# Nanobody substitutions against a P-II family nitrogen regulator

The target is a P-II family nitrogen regulator: MKKLEAILRTEKMPVVKEKLRQMGIGGMTISNVSGWSKQRELHLQWRGQPVAYDLLPRIKFEIAVPDSMTDSVIQAIIEAARTGEHGDGIIFISNIEQSVNIATLDKGDKSFT

The starting nanobody, numbered sequentially along its chain: EVQLVESGGGVVQPGRSLRLSCAASGFTFRKYFMHWVRQAPGKGLEWIGNISDEGDTVYNPSLKSLVTISRDDSTNTLYLQMNSLRAEDTAIYYCARYEFFVNFQEYWGKGTLVTVSS

Modelled complex:
């Protein structure tokens, strides 16, 4: 099982959310975040002097996916969010060793019949 | 206990069609998204697509024109129709039920082998 953390342009939230819902992703955490990078600083002027505005609004998706779906979900997020311009975002991919449902105390496991 | 049993695999000639079935038991089938996944020899798992509880389908774009997923909630059966089969479609085909986010459970069948050869 993989965790995907996708940090994307804010305006892409509705299209990415709907695509993930159609793929059967049953739950996601969506956060408003601020991003910094030296290449994406806004450069403004105040009284003729440059001023850098160094935080940009972004949207973060956090989802867990089966290993079998990971590549397909990554491609779906890219297709939905990509413009081809700098600042499209990044997807972090990590392993989930275990999950625990707080209400039921069930642990996330694979089951084969 | 959740059980998923695939059937309908076998040897088939290139260009032919094949329909796979997945018999589901031990849960309320009509309430769940159901998935098809395949694994070709020496390859990783490839997600084929899913069907929602309302009958809406999403497919892997690389397979979209070649496959159709359907369900019959009265018989608790999931189907995969494959058309114009090619040698690269040789794989073990699995049906799966996933739980996401709240209850991360993966339920898989044992798979059914499809061999496409002349």
């Amino acid at each position: 099982m993989k965790k995907l953390e996708a940090i994307l342009r804010t305006e892409k939230m509705p299209v990415v959310k709907e695509k993930l819902r159609q793929m059967g992703i049953g739950g996601m955490t969506i956060s408003n975040v601020s991003g910094w990078s030296k290449q994406r600083e806004l450069h403004l002027q105040w009284r003729g002097q440059p001023v850098a505005y160094d935080l940009l609004p972004r949207i973060k998706f956090e989802i867990a996916v089966p290993d079998s779906m990971t590549d397909s979900v990554i491609q779906a997020i890219i297709e939905a969010a990509r413009t081809g311009e700098h600042g499209d975002g990044i997807i972090f991919i990590s392993n989930i060793e275990q999950s625990v449902n707080i209400a039921t105390l069930d642990k996330g496991d694979k089951s084969f019949t | 206990e959740v059980q998923l049993v695939e059937s309908g695999g076998g040897v088939v000639q290139p260009g032919r069609s094949l329909r796979l079935s997945c018999a589901a038991s031990g849960f309320t089938f009509r309430k769940y998204f159901m998935h098809w996944v395949r694994q070709a020899p020496g390859k990783g798992l490839e997600w084929i697509g899913n069907i929602s509880d309302e009958g809406d389908t999403v497919y892997n774009p690389s397979l979209k024109s070649l496959v159709t997923i359907s369900r019959d909630d009265s018989t608790n059966t999931l189907y995969l129709q494959m058309n114009s089969l090619r040698a690269e479609d040789t794989a073990i085909y699995y049906c799966a039920r996933y739980e996401f986010f709240v209850n991360f459970q993966e339920y898989w069948g044992k798979g059914t082998l499809v061999t496409v050869s002349s």

All structures and binding outcomes here are computed predictions, not measurements.

## Phe101Tyr and Phe104Arg

In the binder's CDR3 loop, Phe101 rests on target Gly27, while Phe104 packs against target Met1, Ala64 and Ser99 and shares a backbone hydrogen bond with Asp109. What do Phe101Tyr and Phe104Arg do to predicted affinity?

They reduce it sharply, and the starting design remains the parent, the design on which the next step builds. No reliable complex emerges. Placing a charge against methionine and alanine may be costly, though the tyrosine could also contribute.

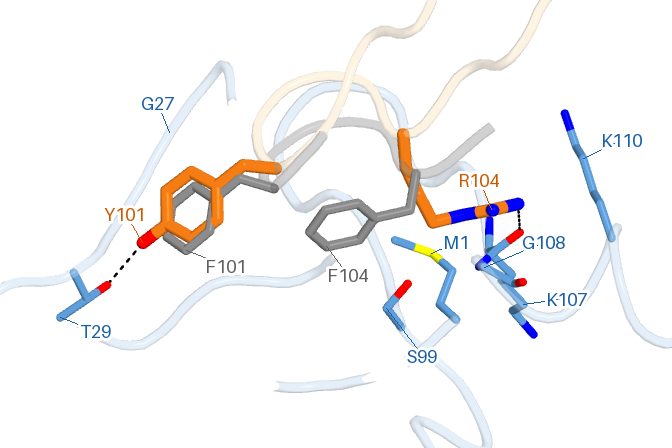
Phe101Tyr and Phe104Arg near target Met1, Gly27 and Ser99, with old side chains gray, new ones orange and target residues blue. These views use one predicted model apiece and draw its polar contacts as dashes; the text counts only contacts that most of the models share.

## Val102Phe

Binder Val102 hydrogen-bonds through its backbone to target Asn101. What is the expected outcome of Val102Phe?

Binding is probably unchanged, so the parent stays. The backbone bond survives, but the ring finds nothing to pack against, and binder Phe100 loses touch with target Met69.

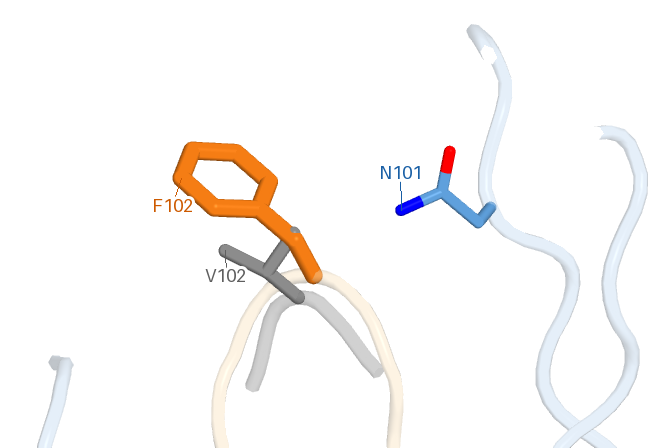
Val102Phe beside target Asn101.

## Phe100Leu and Phe101Asp

Binder Phe100 covers target Gly24, Ile25, Gly26, Val65, Pro66 and Met69, and its neighbor Phe101 touches target Gly27. Would Phe100Leu with Phe101Asp strengthen the modelled grip?

Yes, and this design becomes the parent. Leu100 keeps target Ile25 and Pro66 and forms backbone-to-backbone hydrogen bonds with Gly26 and Gly27. Asp101 lies against target Gly26, while binder Phe104 loses its contacts with target Met1, Ser99 and Asp109. Smaller side chains may let the main chains pair, but neither substitution can be credited alone.

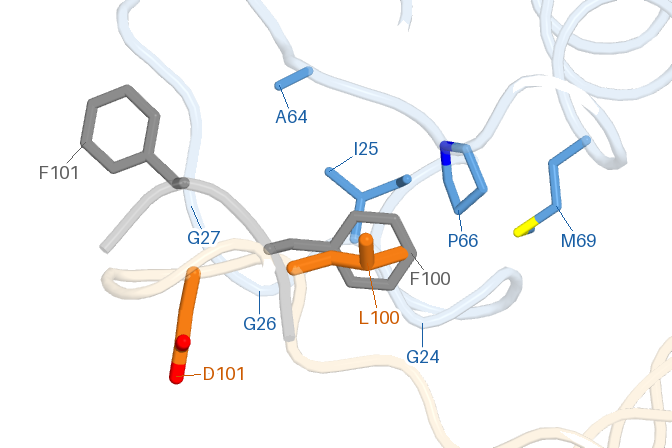
Phe100Leu and Phe101Asp against target Gly24 to Gly27 and Pro66.

## Val102Phe alongside Leu100 and Asp101

Binder Val102 still offers only its backbone bond to target Asn101. What does Val102Phe do to predicted affinity in this parent?

It raises it, and the substitution is kept. Phe102 retains the bond and now packs against target Gly27 and Met28. Binder Phe104 regains target Met1 and Asp109, although binder Asn103 loses its hydrogen bond to target Asn101. The changes at 100 and 101 apparently position the loop so that a previously idle ring reaches the surface.

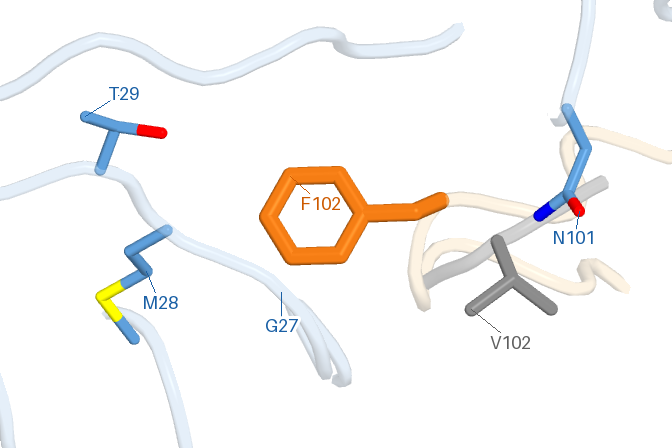
Val102Phe with target Gly27, Met28, Thr29 and Asn101.

## Tyr98Ser and Phe102His

In CDR3, Tyr98 lies on target Pro66 and Met69 and hydrogen-bonds to Ser68, while binder Phe102 covers target Gly27 and Met28. What should we expect from Tyr98Ser with Phe102His?

Binding is probably much diminished, and the pair is dropped. The binder cannot be placed with confidence. Both replacements are smaller and more polar, so lost hydrophobic packing is a plausible cause.

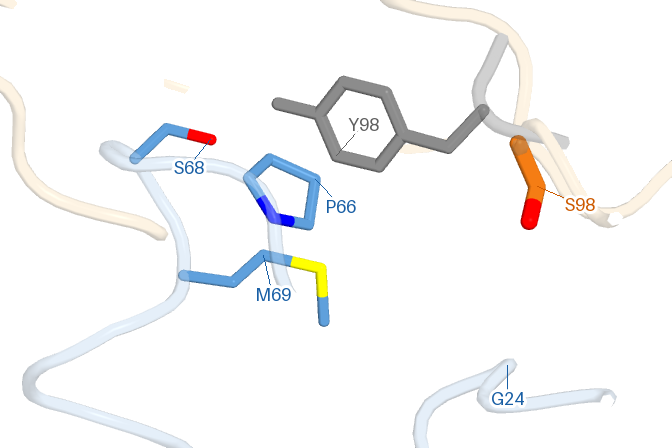
Tyr98Ser, laid onto the parent's pose, near target Pro66, Ser68 and Met69.

## Asn50Leu and Asp101Ser

Asn50 in CDR2 hydrogen-bonds to the backbone of target Gln22 and Met23, and binder Asp101 touches target Gly26. Would Asn50Leu with Asp101Ser tighten the predicted grip?

No, they weaken it, and the parent stands. Leu50 touches target Met23, but its side chain cannot hydrogen-bond, which may explain part of the loss. Ser101 still meets target Gly26, while binder Phe102 slips off target Met28.

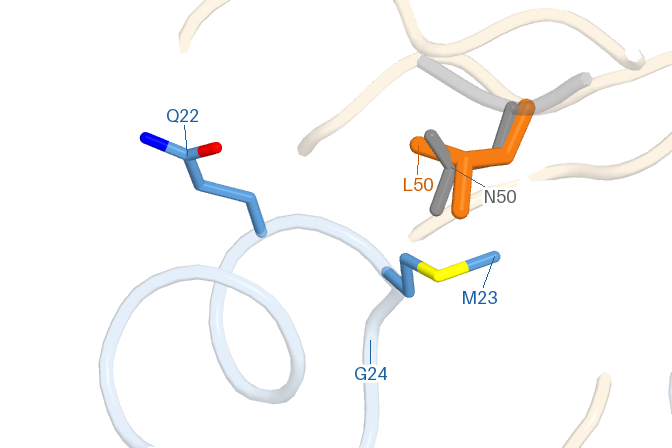
Asn50Leu beside target Gln22, Met23 and Gly24.

## Tyr98Phe

Binder Tyr98 sets its ring on target Pro66 and Met69 and hydrogen-bonds to Ser68. What does Tyr98Phe, which removes only the hydroxyl, do to computed affinity?

It leaves it about the same, and the parent is retained. The ring contacts persist without the bond to target Ser68, suggesting that packing matters more here than the hydroxyl.

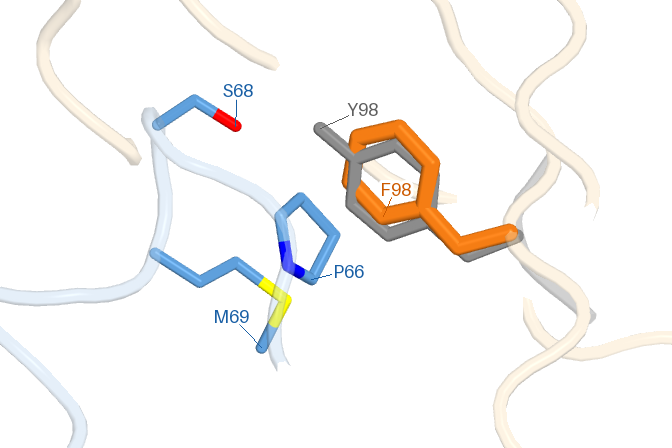
Tyr98Phe with target Pro66, Ser68 and Met69.

## Tyr98Phe and Gln105Asn

Gln105 in CDR3 rests against target Asp109, and binder Tyr98 still meets target Pro66, Ser68 and Met69. What is the expected result of combining Tyr98Phe with Gln105Asn?

Binding probably improves, and both pass into the new parent. Phe98 keeps the ring contacts. Asn105 hydrogen-bonds to target Asp106 and the backbone of Asp109, and packs against Gly108. Binder Asn103 also recovers its bond to target Asn101. Since Tyr98Phe alone is neutral, the gain likely comes from the shorter amide at 105 fitting this polar loop.

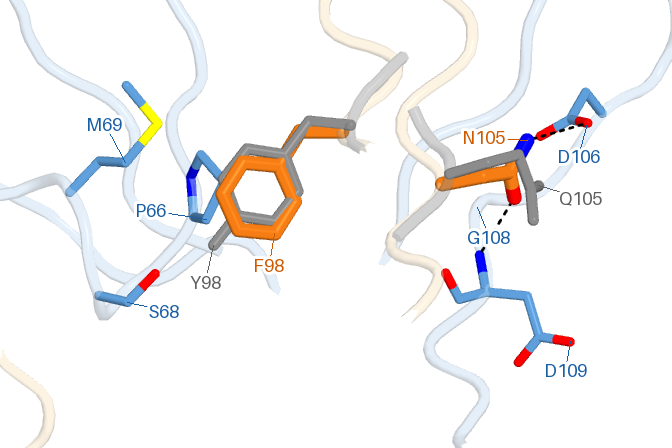
Tyr98Phe and Gln105Asn with target Pro66, Met69, Asp106, Gly108 and Asp109.

## Leu100Ile and Asp101Ile

Binder Leu100 touches target Ile25 and Pro66 and pairs with the backbone of Gly26 and Gly27; binder Asp101 meets target Gly26. Would Leu100Ile with Asp101Ile strengthen modelled binding?

No, it weakens greatly, and neither is kept. Both isoleucines preserve the local contacts, which therefore do not explain the result. Farther along, binder Asn103 and Asn105 lose hydrogen bonds to target Thr104 and Asp106, respectively. Branching close to the backbone may distort the loop.

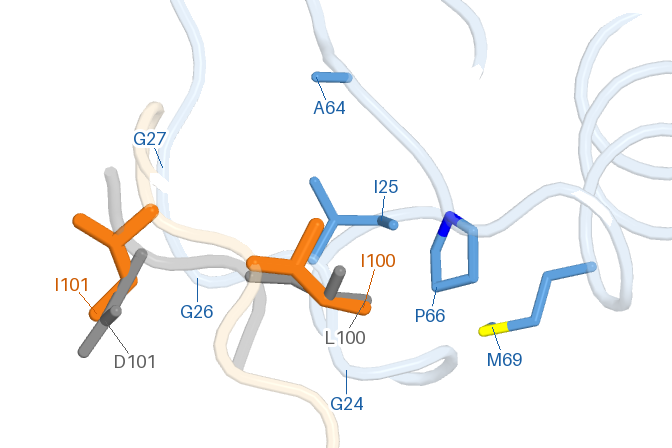
Leu100Ile and Asp101Ile near target Ile25, Gly26, Gly27 and Pro66.

## Asn50Ser and Asp101Pro

Binder Asn50 bonds to the main chain of target Gln22 and Met23, and binder Asp101 sits on target Gly26. What do Asn50Ser and Asp101Pro do to predicted affinity?

They reduce it severely, so the parent stays. No dependable binding arrangement is found. Serine may be too short to reach the target backbone, and proline may restrict a loop that relies on main-chain pairing.

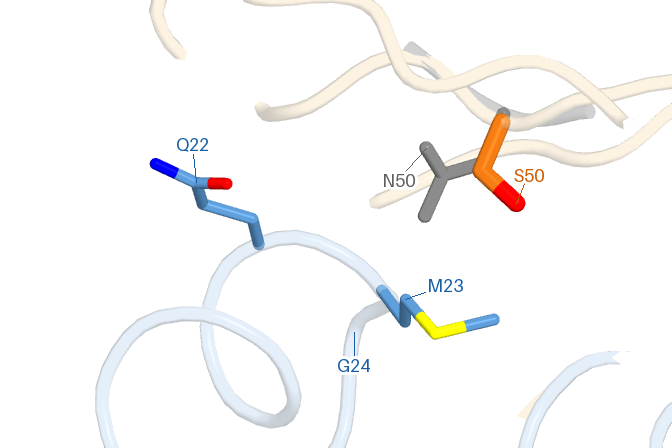
Asn50Ser, overlaid on the parent's pose, by target Gln22, Met23 and Gly24.

## Val58Glu

Val58 in CDR2 packs against target Gln22. What outcome is expected from Val58Glu?

Binding is probably far weaker, and valine stays. There is no trustworthy structure to inspect, but this substitution alone is enough to cause the drop. The site may poorly accommodate a carboxylate, which is costly to shield from water.

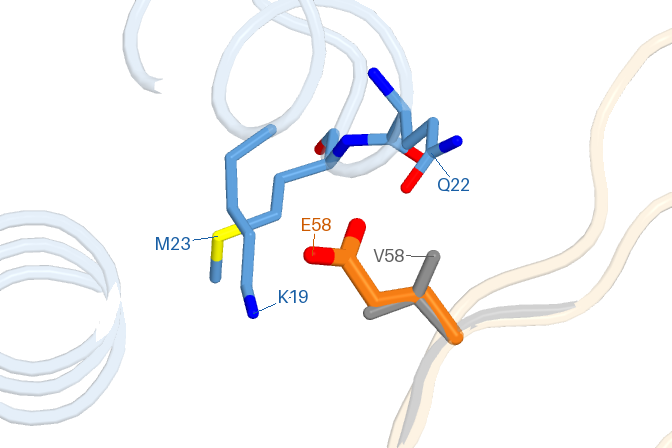
Val58Glu, placed on the parent's pose, near target Lys19, Gln22 and Met23.

## Val58Tyr and Phe98Ile

Binder Val58 touches target Gln22, and binder Phe98 spans target Pro66 and Met69. Would Val58Tyr with Phe98Ile improve the computed grip?

No, it loosens markedly, and both are discarded. Tyr58 adds contact with target Met23, but binder Asn50 loses its packing there and its bond to target Gln22. Ile98 reaches only target Pro66. Crowding in CDR2, loss of the ring at 98, or both could be responsible.

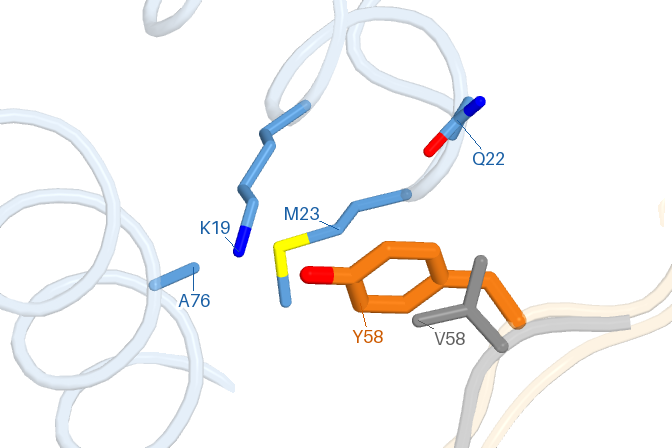
Val58Tyr among target Lys19, Gln22, Met23 and Ala76.

## Asp101Leu and Asn105Ser

Binder Asp101 meets target Gly26, while binder Asn105 bonds to target Asp106 and Asp109 and touches Gly108. How do Asp101Leu and Asn105Ser affect predicted affinity?

They lower it greatly, leaving the parent in place. Ser105 only grazes target Lys107 to Asp109, probably being too short for the amide's bonds. Leu101 keeps target Gly26, but its neighbors lose packing against target Ile25 and Gly27, so either substitution may contribute.

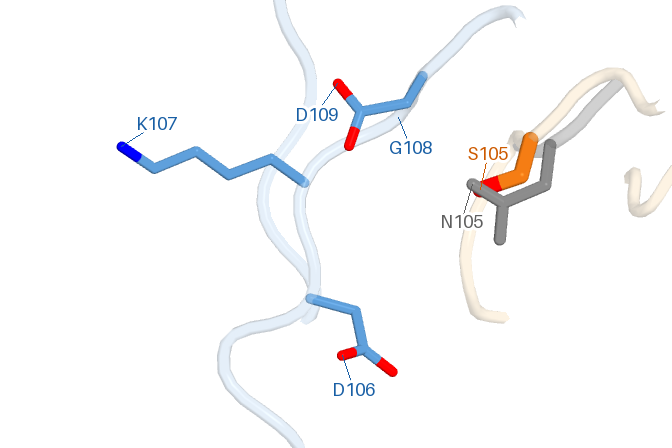
Asn105Ser beside target Asp106 to Asp109.

## Asp101Tyr and Glu106Asp

Binder Asp101 touches target Gly26. Glu106 in CDR3 packs against target Met1, Pro66 and Lys110 and pairs with the backbone of Asp109 and Ser111. What is expected of Asp101Tyr with Glu106Asp?

Binding probably falls steeply, and the parent carries on. The binder's placement is uncertain. Aspartate keeps the charge at 106 but may lack the reach for packing, while tyrosine may crowd position 101.

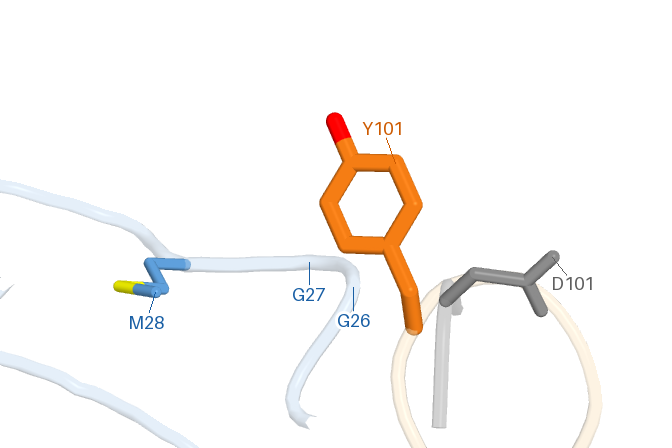
Asp101Tyr, superimposed on the parent's pose, near target Gly26, Gly27 and Met28.

## Phe104Ser and Asn105Thr

Binder Phe104 packs against target Met1, Ala64 and Ser99, and binder Asn105 bonds to target Asp106 and Asp109. Would Phe104Ser with Asn105Thr strengthen the predicted hold?

No, it becomes much weaker, and the pair is set aside. No convincing complex is predicted. Serine presumably leaves the ring's space empty, and threonine may not reproduce asparagine's hydrogen bonds.

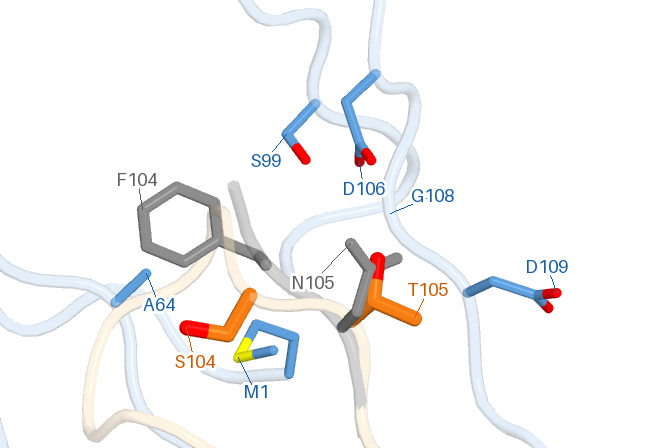
Phe104Ser and Asn105Thr, laid onto the parent's pose, with target Met1, Ala64, Ser99 and Asp106.

## His35Asp

His35 in CDR1 lies against target Met69. What does His35Asp do to modelled affinity?

It reduces it drastically, so histidine stays. The new contacts cannot be assigned reliably. A short, charged side chain is probably a poor substitute for a ring beside the target's nonpolar methionine.

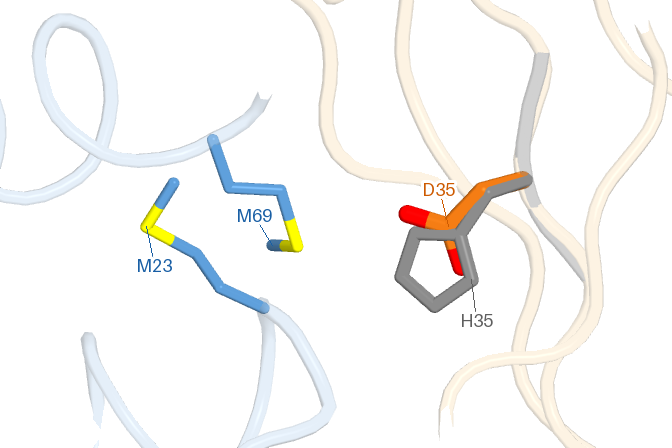
His35Asp, overlaid on the parent's pose, near target Met23 and Met69.

## Asn50Gln and Phe98Lys

Binder Asn50 bonds to the backbone of target Gln22 and Met23, and binder Phe98 covers target Pro66 and Met69. What is the expected effect of Asn50Gln with Phe98Lys?

Binding is probably much poorer, and the parent is unchanged. The prediction settles on no clear orientation. Lysine brings charge to a hydrophobic patch, and glutamine's extra length may misplace the amide.

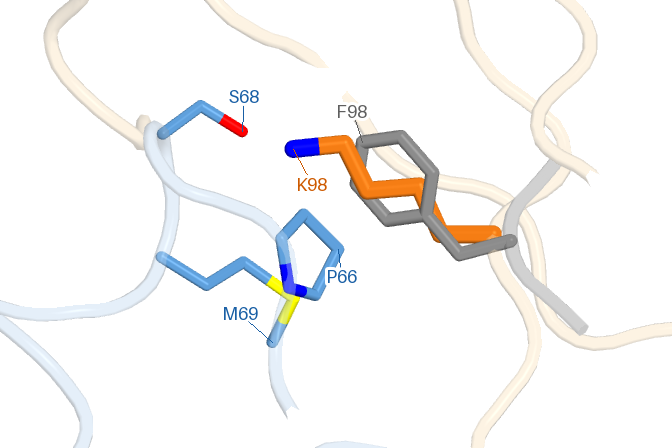
Phe98Lys, placed on the parent's pose, by target Pro66, Ser68 and Met69.

## Phe102Pro and Phe104Arg

Binder Phe102 lies on target Gly27 and Met28 and bonds through its backbone to Asn101; binder Phe104 covers target Met1, Ala64 and Ser99. Would Phe102Pro with Phe104Arg firm up the computed grip?

No, it weakens severely, and neither is adopted. As with the earlier pair containing Arg104, no credible pose results. Losing both rings likely strips away packing, and proline may also disturb the backbone.

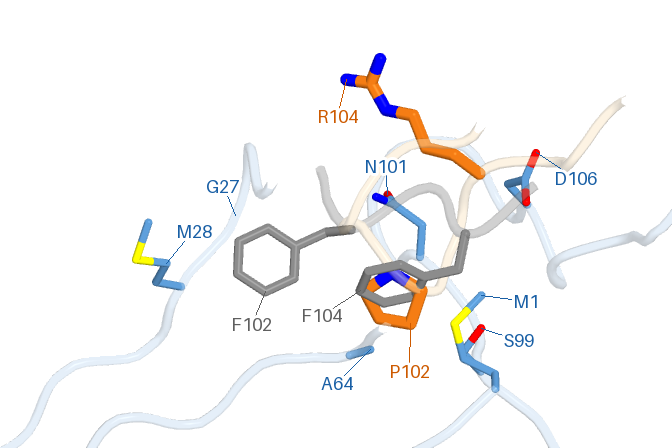
Phe102Pro and Phe104Arg, superimposed on the parent's pose, near target Met1, Met28, Ala64 and Asn101.

## Asn50Ser and Glu106Tyr

Binder Asn50 bonds to target Gln22 and Met23, while binder Glu106 packs among target Met1, Pro66 and Lys110. What do Asn50Ser and Glu106Tyr do to predicted affinity?

They cut it sharply, and the parent remains. The complex is too uncertain to read contacts from. Serine may forfeit the amide's bonds, and a bulky ring at 106 may disrupt the backbone pairing there.

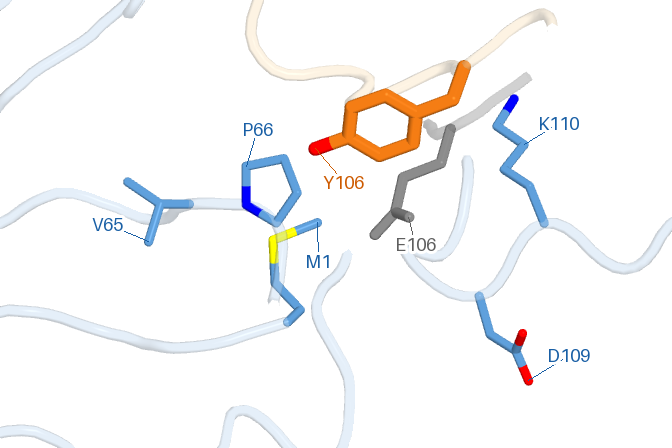
Glu106Tyr with target Met1, Pro66, Asp109 and Lys110.

## The resulting design

The best design carries Tyr98Phe, Phe100Leu, Phe101Asp, Val102Phe and Gln105Asn, all in CDR3, and is predicted to bind far better than the start.

Its sequence is: EVQLVESGGGVVQPGRSLRLSCAASGFTFRKYFMHWVRQAPGKGLEWIGNISDEGDTVYNPSLKSLVTISRDDSTNTLYLQMNSLRAEDTAIYYCARFELDFNFNEYWGKGTLVTVSS

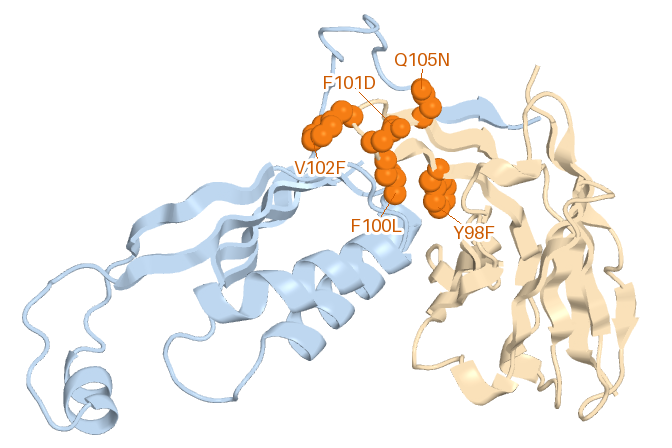
The whole final complex, with the target pale blue, the binder pale orange and side chains that differ from the start as orange spheres.

## What this target wants from a binder

The predictions favor a binder that pairs with the target's exposed backbone. Binder Leu100 does this at target Gly26 and Gly27, and binder Phe104, Glu106 and Trp108 do so along the target's tail, from Asp109 to Thr113.

Around those bonds, they favor nonpolar packing: an aromatic ring at binder 98 over target Pro66 and Met69, Phe104 against target Met1 and Ala64, and Phe102 against target Gly27 and Met28. Phe102 helps only once Leu100 and Asp101 are present. Binder His35 and Val58 add packing on target Met69 and Gln22, respectively, and the untested framework residues Val37, Leu45 and Trp47 cover the target helix around Ser68.

For polar contacts, the predictions favor asparagine at binder 105, facing target Asp106 and Asp109, and apparently at binder 50, facing the backbone of target Gln22 and Met23.

They disfavor acidic replacements at binder 35 and 58. Designs that lose the ring at 98 or 104, or replace binder Asn50, Asp101, Phe102, Asn105 or Glu106, also fare worse, though that evidence comes from paired substitutions and does not isolate any one position.